Biochemist: The target is a bacterial NIPSNAP family containing protein, with this sequence: MYQLRIYKVNPEKREAFHDRFKNHAMRIMQKYEFSMVAMWESFTEHDLEFIYILDWPDIETMKIQWEAFLADQEWIDIKKKMDLDIGEPVLQVTDRILNPIEYSPISTIQVP

The starting minibinder reads: MEWLVERLAEFLEDIMARHESPVFEELRRLLDEFREAAKTNEVKKIKKALKKVYEVASKYAEEFMSKKEIKRFKFLVYVVDNVAP

Computed backbone of the complex, before any changes:
């Protein structure tokens, strides 16, 4: 199963958000066996969005590993420091479960 | 993340159901507001609603929660407070 994440990002904090995600979030996510499929940035008339997809074996594993990641002390300290220094860059979080569709050109995704 | 919000809300509702006290009226109302905040996906609104839930639920923690339940309560609050990577 796949998890779609859509962040509305404050455009004034775009660089700080990407630095946090690239240099810290991805590495710590790997510690908790997150399987990152892909990441995109999208610009609309109204929003700057960061979009990513995770691959999970099941919903229970997803919840367990998310709780573990969010409770990680290094991650907590990074989040607190950025919030104190410049404020939290993420304004909204959308979270959706995606189920593969058989007739899709890519119904399952292999991550190298 | 709505499922993290729901996990904390269900934990507190289980406590309230086992002890059934009129003092929980405010906490039930705050949990309704907390779930509504989660539907907006807005990080600031979720954290604001969480703070209210935490402040009120903490007043009753030692009376209605075991030491194990207090530890679980604090963990769930902390996880929700960190809702965005």

Structural biologist: All the structures and outcomes here are computed predictions, not experimental measurements.

Biochemist: What happens when the binder takes V43A, R72K and Y78F together?

Structural biologist: It ranks worse than the starting design, which remains our template, the best so far. The binder's V43 lies against target V90 and L91, its Y78 meets target I76, and its R72 only grazes target E67. The candidate has no reliable placement. Alanine may leave the hydrophobic patch underfilled, but no edit can be singled out.

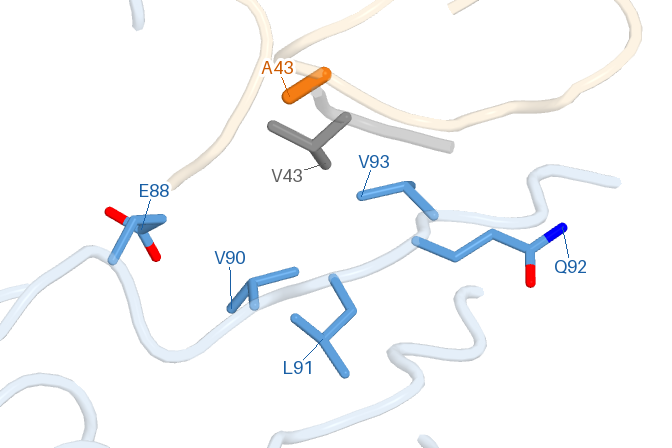
V43A near target V90, L91 and Q92, with the old side chain gray, the new one orange and target residues blue. Throughout, dashed lines are the polar contacts of just the one model drawn; the description keeps to bonds found in a majority of the models.

Biochemist: And E42R, F75D and P85R?

Structural biologist: The modelled interface deteriorates, leaving no trustworthy pose. In the template, E42 touches target Q92 and F75 rests on target E67 and A71. The binder's terminal P85 nestles among target Y7, M29, W66, F69 and W75. A charge in that hydrophobic pocket, or an acid beside E67, could each be costly.

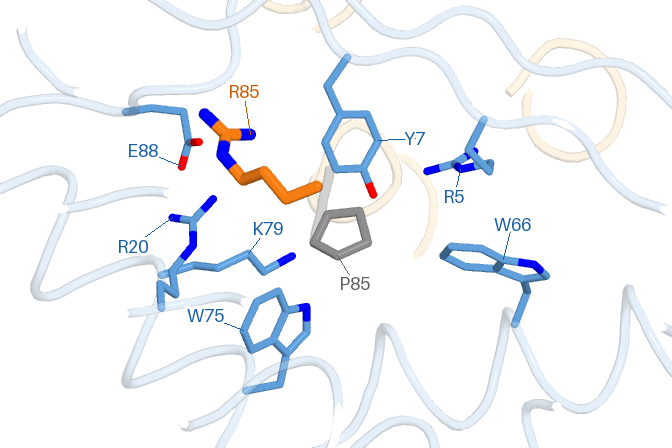
P85R amid target Y7, R20, W66 and W75.

Biochemist: How about W3Y, R72I and N82Y?

Structural biologist: That candidate is expected to be a weaker binder, and its docking is uncertain. W3, in the binder's first helix, covers target K63, W66 and E67 and hydrogen-bonds to D95. Tyrosine may not reproduce that fit, though the edits at the lightly engaged positions 72 and 82 could also matter.

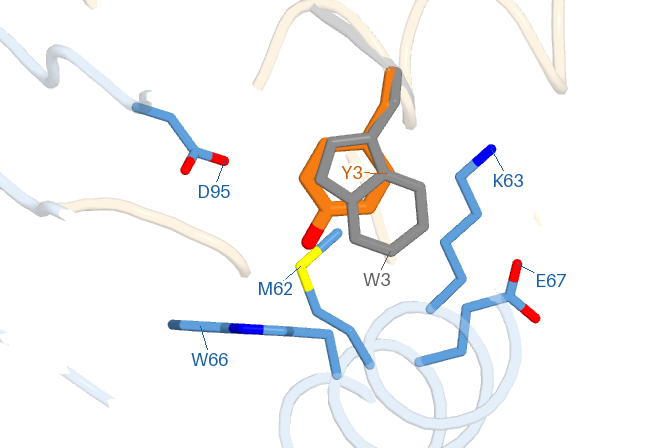
W3Y, laid onto the earlier design's pose, near target K63, W66, E67 and D95.

Biochemist: What does W3D do alone?

Structural biologist: It ranks worse, again without a dependable pose. Aspartate gives up the broad ring and its hydrogen-bond donor, and probably brings negative charge near target E67 and D95.

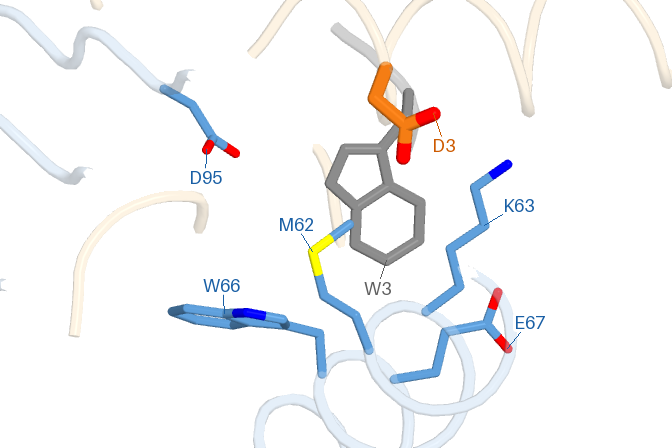
W3D beside target W66, E67 and D95.

Biochemist: What about N41Q?

Structural biologist: It is predicted to bind more weakly, with no clear placement. The binder's N41 sits in a loop, touching target strand residue V93 and pairing with it backbone to backbone. Glutamine could make the same bond, so perhaps the longer side chain upsets the loop's shape.

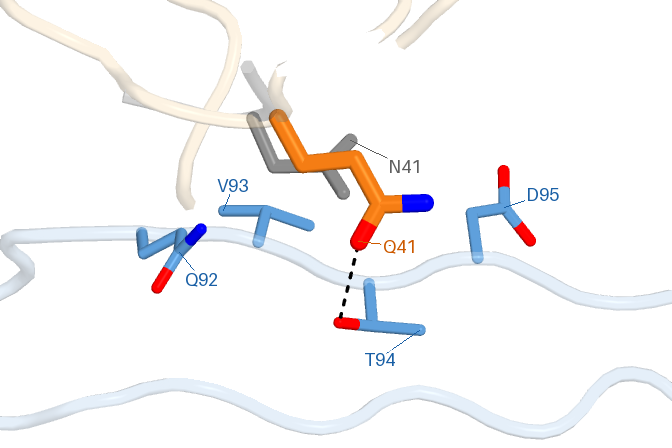
N41Q alongside target Q92, V93 and T94.

Biochemist: And N82I?

Structural biologist: The candidate ranks worse. N82, in the binder's fourth helix, only brushes target L70, I76 and K79. With isoleucine the pose becomes unreliable, which such light contacts don't explain.

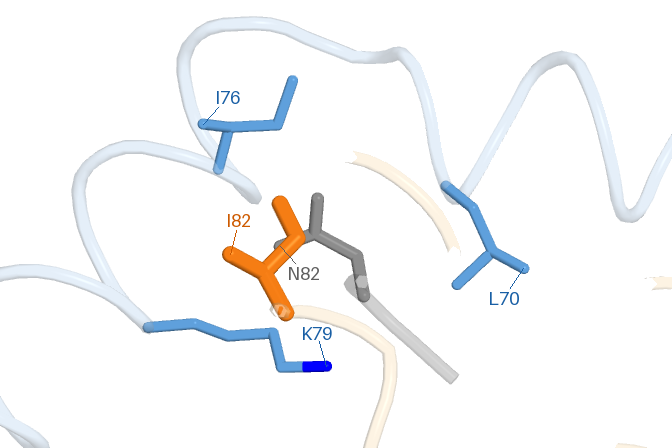
N82I near target L70, I76 and K79.

Biochemist: How does L76R fare?

Structural biologist: The modelled interface improves, and this becomes the template. L76, also in the fourth helix, has no lasting contact with the target. Arginine's long, positive side chain reaches target E67 and forms a salt bridge, the likely source of the gain.

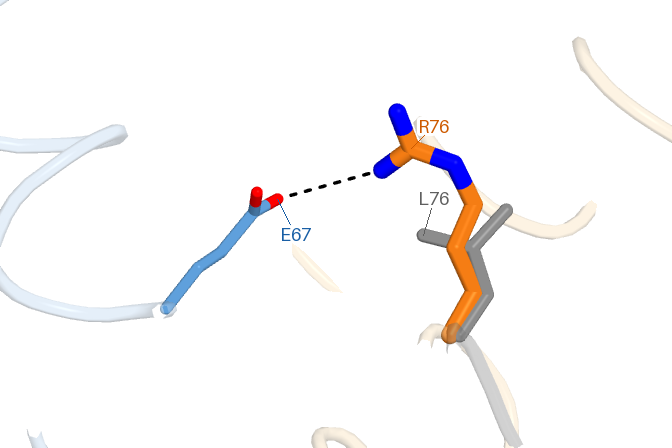
L76R and target E67.

Biochemist: What if we add F75W?

Structural biologist: The ranking is essentially unchanged, so the template stays. Tryptophan rests on target E67 and A71 just as phenylalanine does. The binder's L4 picks up target L70, but the larger ring brings no evident benefit.

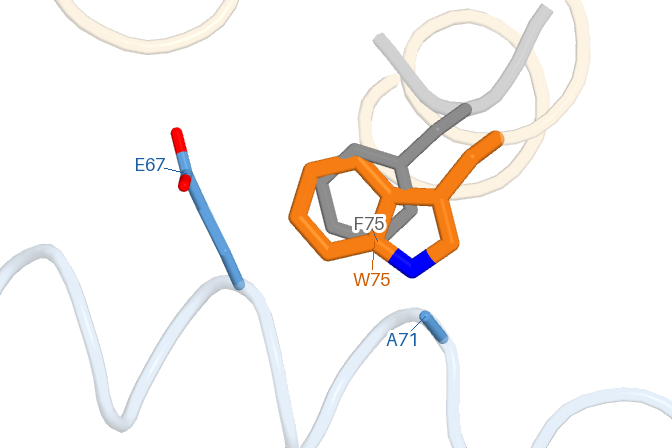
F75W beside target E67 and A71.

Biochemist: And Y78D?

Structural biologist: It is predicted to bind far more tightly, and we carry it forward. Aspartate still touches target I76, so the differences lie elsewhere. The binder's N82 now meets I76 and makes a backbone hydrogen bond with target W75, and its V83 makes one with target K79, although P85 loses target Y7. Removing the bulky ring may let the end of the helix settle closer.

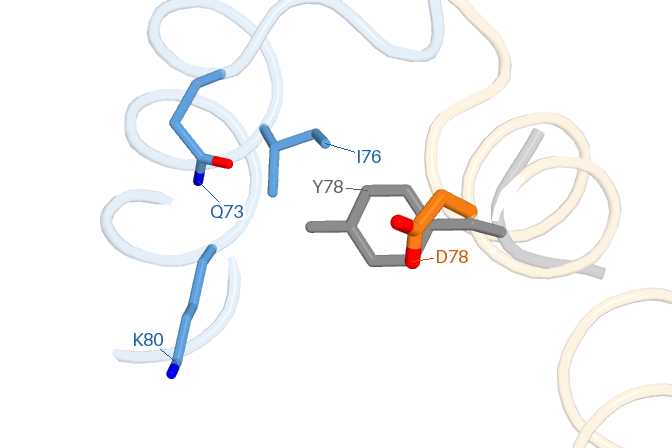
Y78D near target Q73, I76 and K80.

Biochemist: What comes of F75H, V79A and V83L together?

Structural biologist: This candidate ranks better and becomes the template. H75 keeps the contacts with target E67 and A71 and adds a hydrogen bond to E67. A79 still touches E67 but lets go of target L70, while L83 loses the bond to target K79 and only skims the surface. Elsewhere, the binder's W3 trades target E67 for M62 and regains its bond to D95, and R7 no longer sits close to the like-charged target K63. A polar partner for E67 may help, but the credit can't be divided.

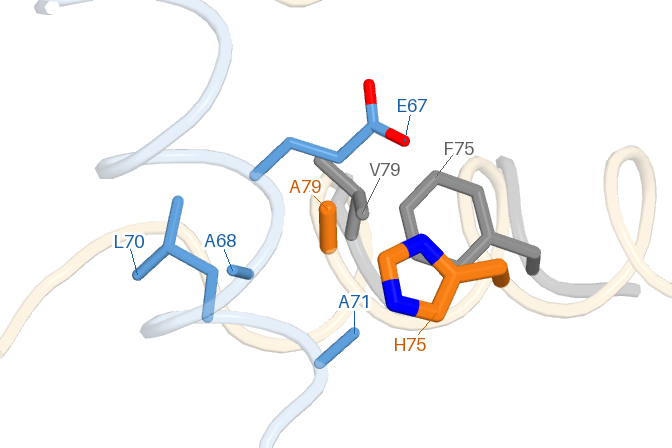
F75H and V79A facing target E67, A68, L70 and A71.

Biochemist: What does P85L do?

Structural biologist: The modelled interface holds about level, and the template keeps proline. Leucine fills much the same pocket, retaining target Y7, F21, W66, F69 and W75 and the backbone bond to R20. It gains A25 and a backbone bond to Y7, but loses M29 and L70. The pocket seems to accept either hydrophobic shape.

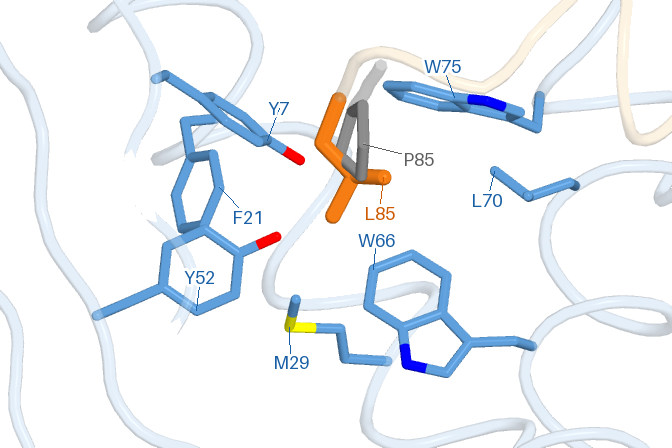
P85L among target Y7, F21, M29, W66 and W75.

Biochemist: And A79L?

Structural biologist: Expect a much weaker binder. Leucine reaches target L70 and A71 as well as E67, yet the binder's first helix suffers: W3 loses its bond to target D95, L4 leaves L70, and R7 leaves K63. Extra bulk here may wedge the partners apart.

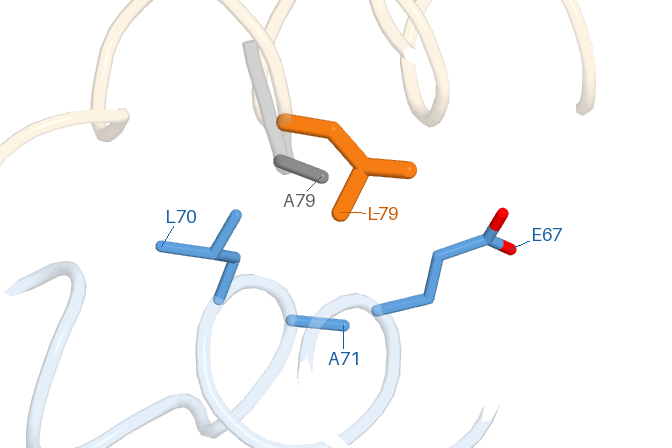
A79L against target E67, L70 and A71.

Biochemist: How about M1R, H75Y and P85E?

Structural biologist: It ranks far worse, and no convincing pose emerges. The template's M1 touches target V93, H75 bonds to target E67, and P85 fills the aromatic pocket. Burying glutamate there is a plausible cause, though the other edits may contribute.

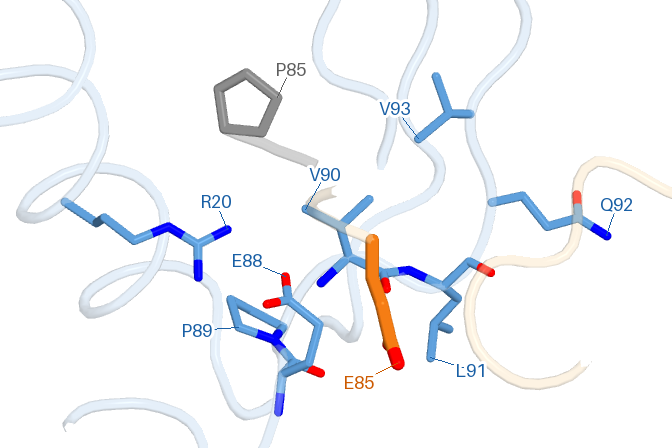
P85E, laid onto the earlier design's pose, with target R20, E88, V90 and L91.

Biochemist: What about A79N?

Structural biologist: The modelled interface deteriorates sharply. Asparagine touches target L70 and hydrogen-bonds to the backbone of E67, but the binder's H75 loses its own bond to E67, W3 leaves target M62, and R7 leaves target K63. As with leucine, a larger residue seems to gain locally at the expense of other contacts.

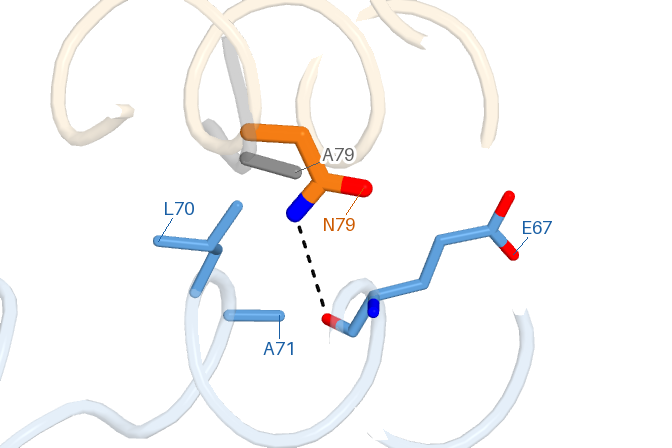
A79N against target E67, L70 and A71.

Biochemist: And H75R?

Structural biologist: It ranks about the same, so histidine stays. Arginine replaces the hydrogen bond to target E67 with a salt bridge and touches A68 instead of A71. With the binder's R7 and R76 already paired to E67, more positive charge may add little.

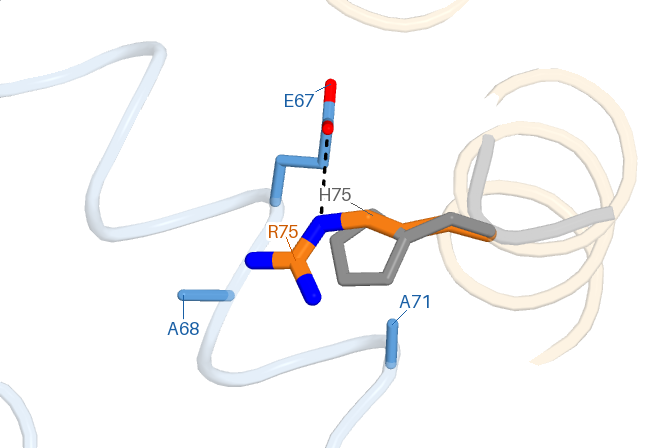
H75R near target E67, A68 and A71.

Biochemist: What does R76N do?

Structural biologist: Binding is predicted to be far weaker. Short, neutral asparagine loses the salt bridge to target E67 and finds no stable partner. The binder's W3, R7 and D78 also slip off target M62, K63 and A71, respectively. Together with L76R, this suggests that the position needs reach and positive charge.

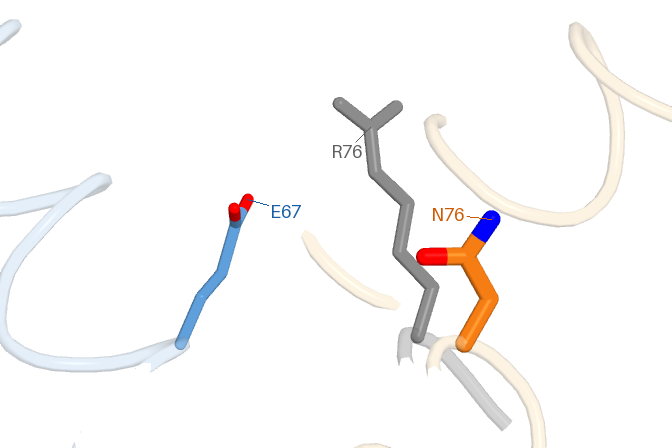
R76N and target E67.

Biochemist: What about L4W, H75K and P85A?

Structural biologist: That combination ranks much worse. W4 extends from target L70 onto W66 and E67, while K75 hardly reaches E67 and loses the hydrogen bond. A85 keeps the backbone bond to target R20 but gives up M29, W66 and L70. An underfilled pocket may be part of the cost, but none of these edits is seen alone.

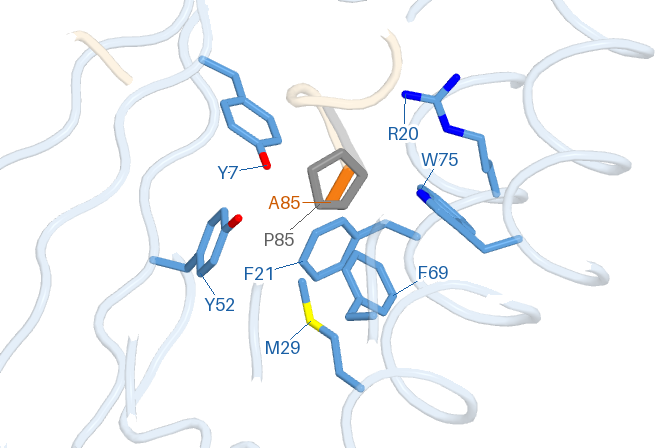
P85A among target Y7, F21, M29, F69 and W75.

Biochemist: And E42D, R76H and D78E?

Structural biologist: The candidate is expected to be a far weaker binder. D42 keeps only a faint contact with target Q92, and E78 holds target I76 but loses A71. H76 forms no salt bridge to target E67, and the binder's H75 loses its bond there too. The missing arginine echoes R76N, though the blame may be shared.

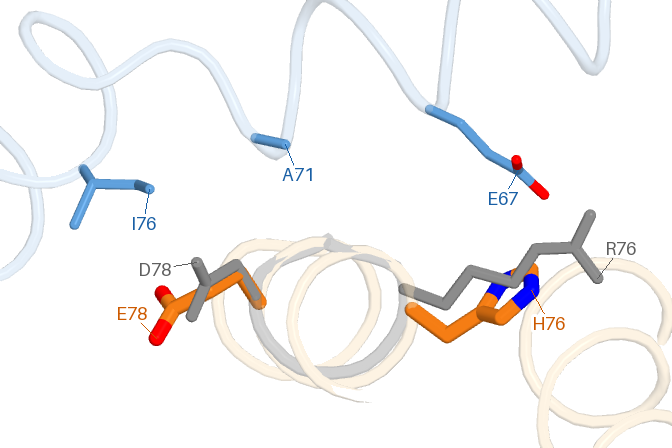
D78E and R76H near target E67, A71 and I76.

Biochemist: Which design comes out best overall?

Structural biologist: The template carrying L76R, Y78D, F75H, V79A and V83L. It ranks far better than the start, and its interface is confidently predicted: MEWLVERLAEFLEDIMARHESPVFEELRRLLDEFREAAKTNEVKKIKKALKKVYEVASKYAEEFMSKKEIKRFKHRVDAVDNLAP

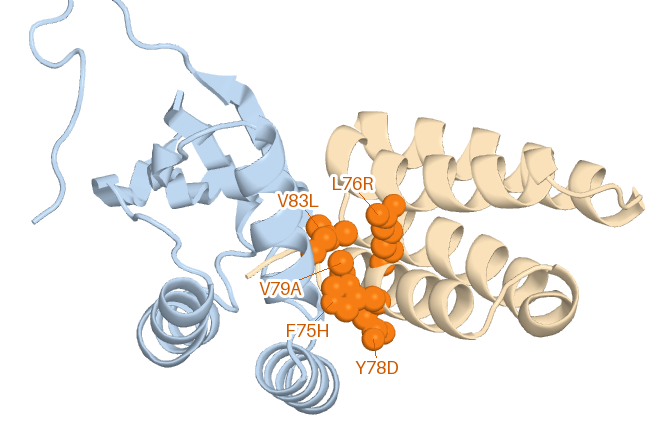
The final complex, target pale blue and binder pale orange, with side chains that differ from the start as orange spheres.

Biochemist: So what does this target want from a binder?

Structural biologist: The predictions favor arginine at binder position 76, joining R7 in salt bridges to target E67. They favor proline or leucine at 85 in the aromatic pocket, and tryptophan at 3, against target W66 and bonded to D95. The binder's N41 and V43 pair with the target's strand at V93 and L91, and even glutamine at 41 is disfavored.

Along the fourth helix, they favor aspartate over tyrosine at 78, the largest gain from one edit, with small alanine at 79 and asparagine at 82. Position 75 is more forgiving: arginine matches histidine, and tryptophan matches phenylalanine.

They argue against leucine or asparagine at 79, isoleucine at 82, aspartate at 3 and losing the arginine at 76. Charge or a very small side chain at 85 also looks unfavorable, though that evidence comes only from combined edits.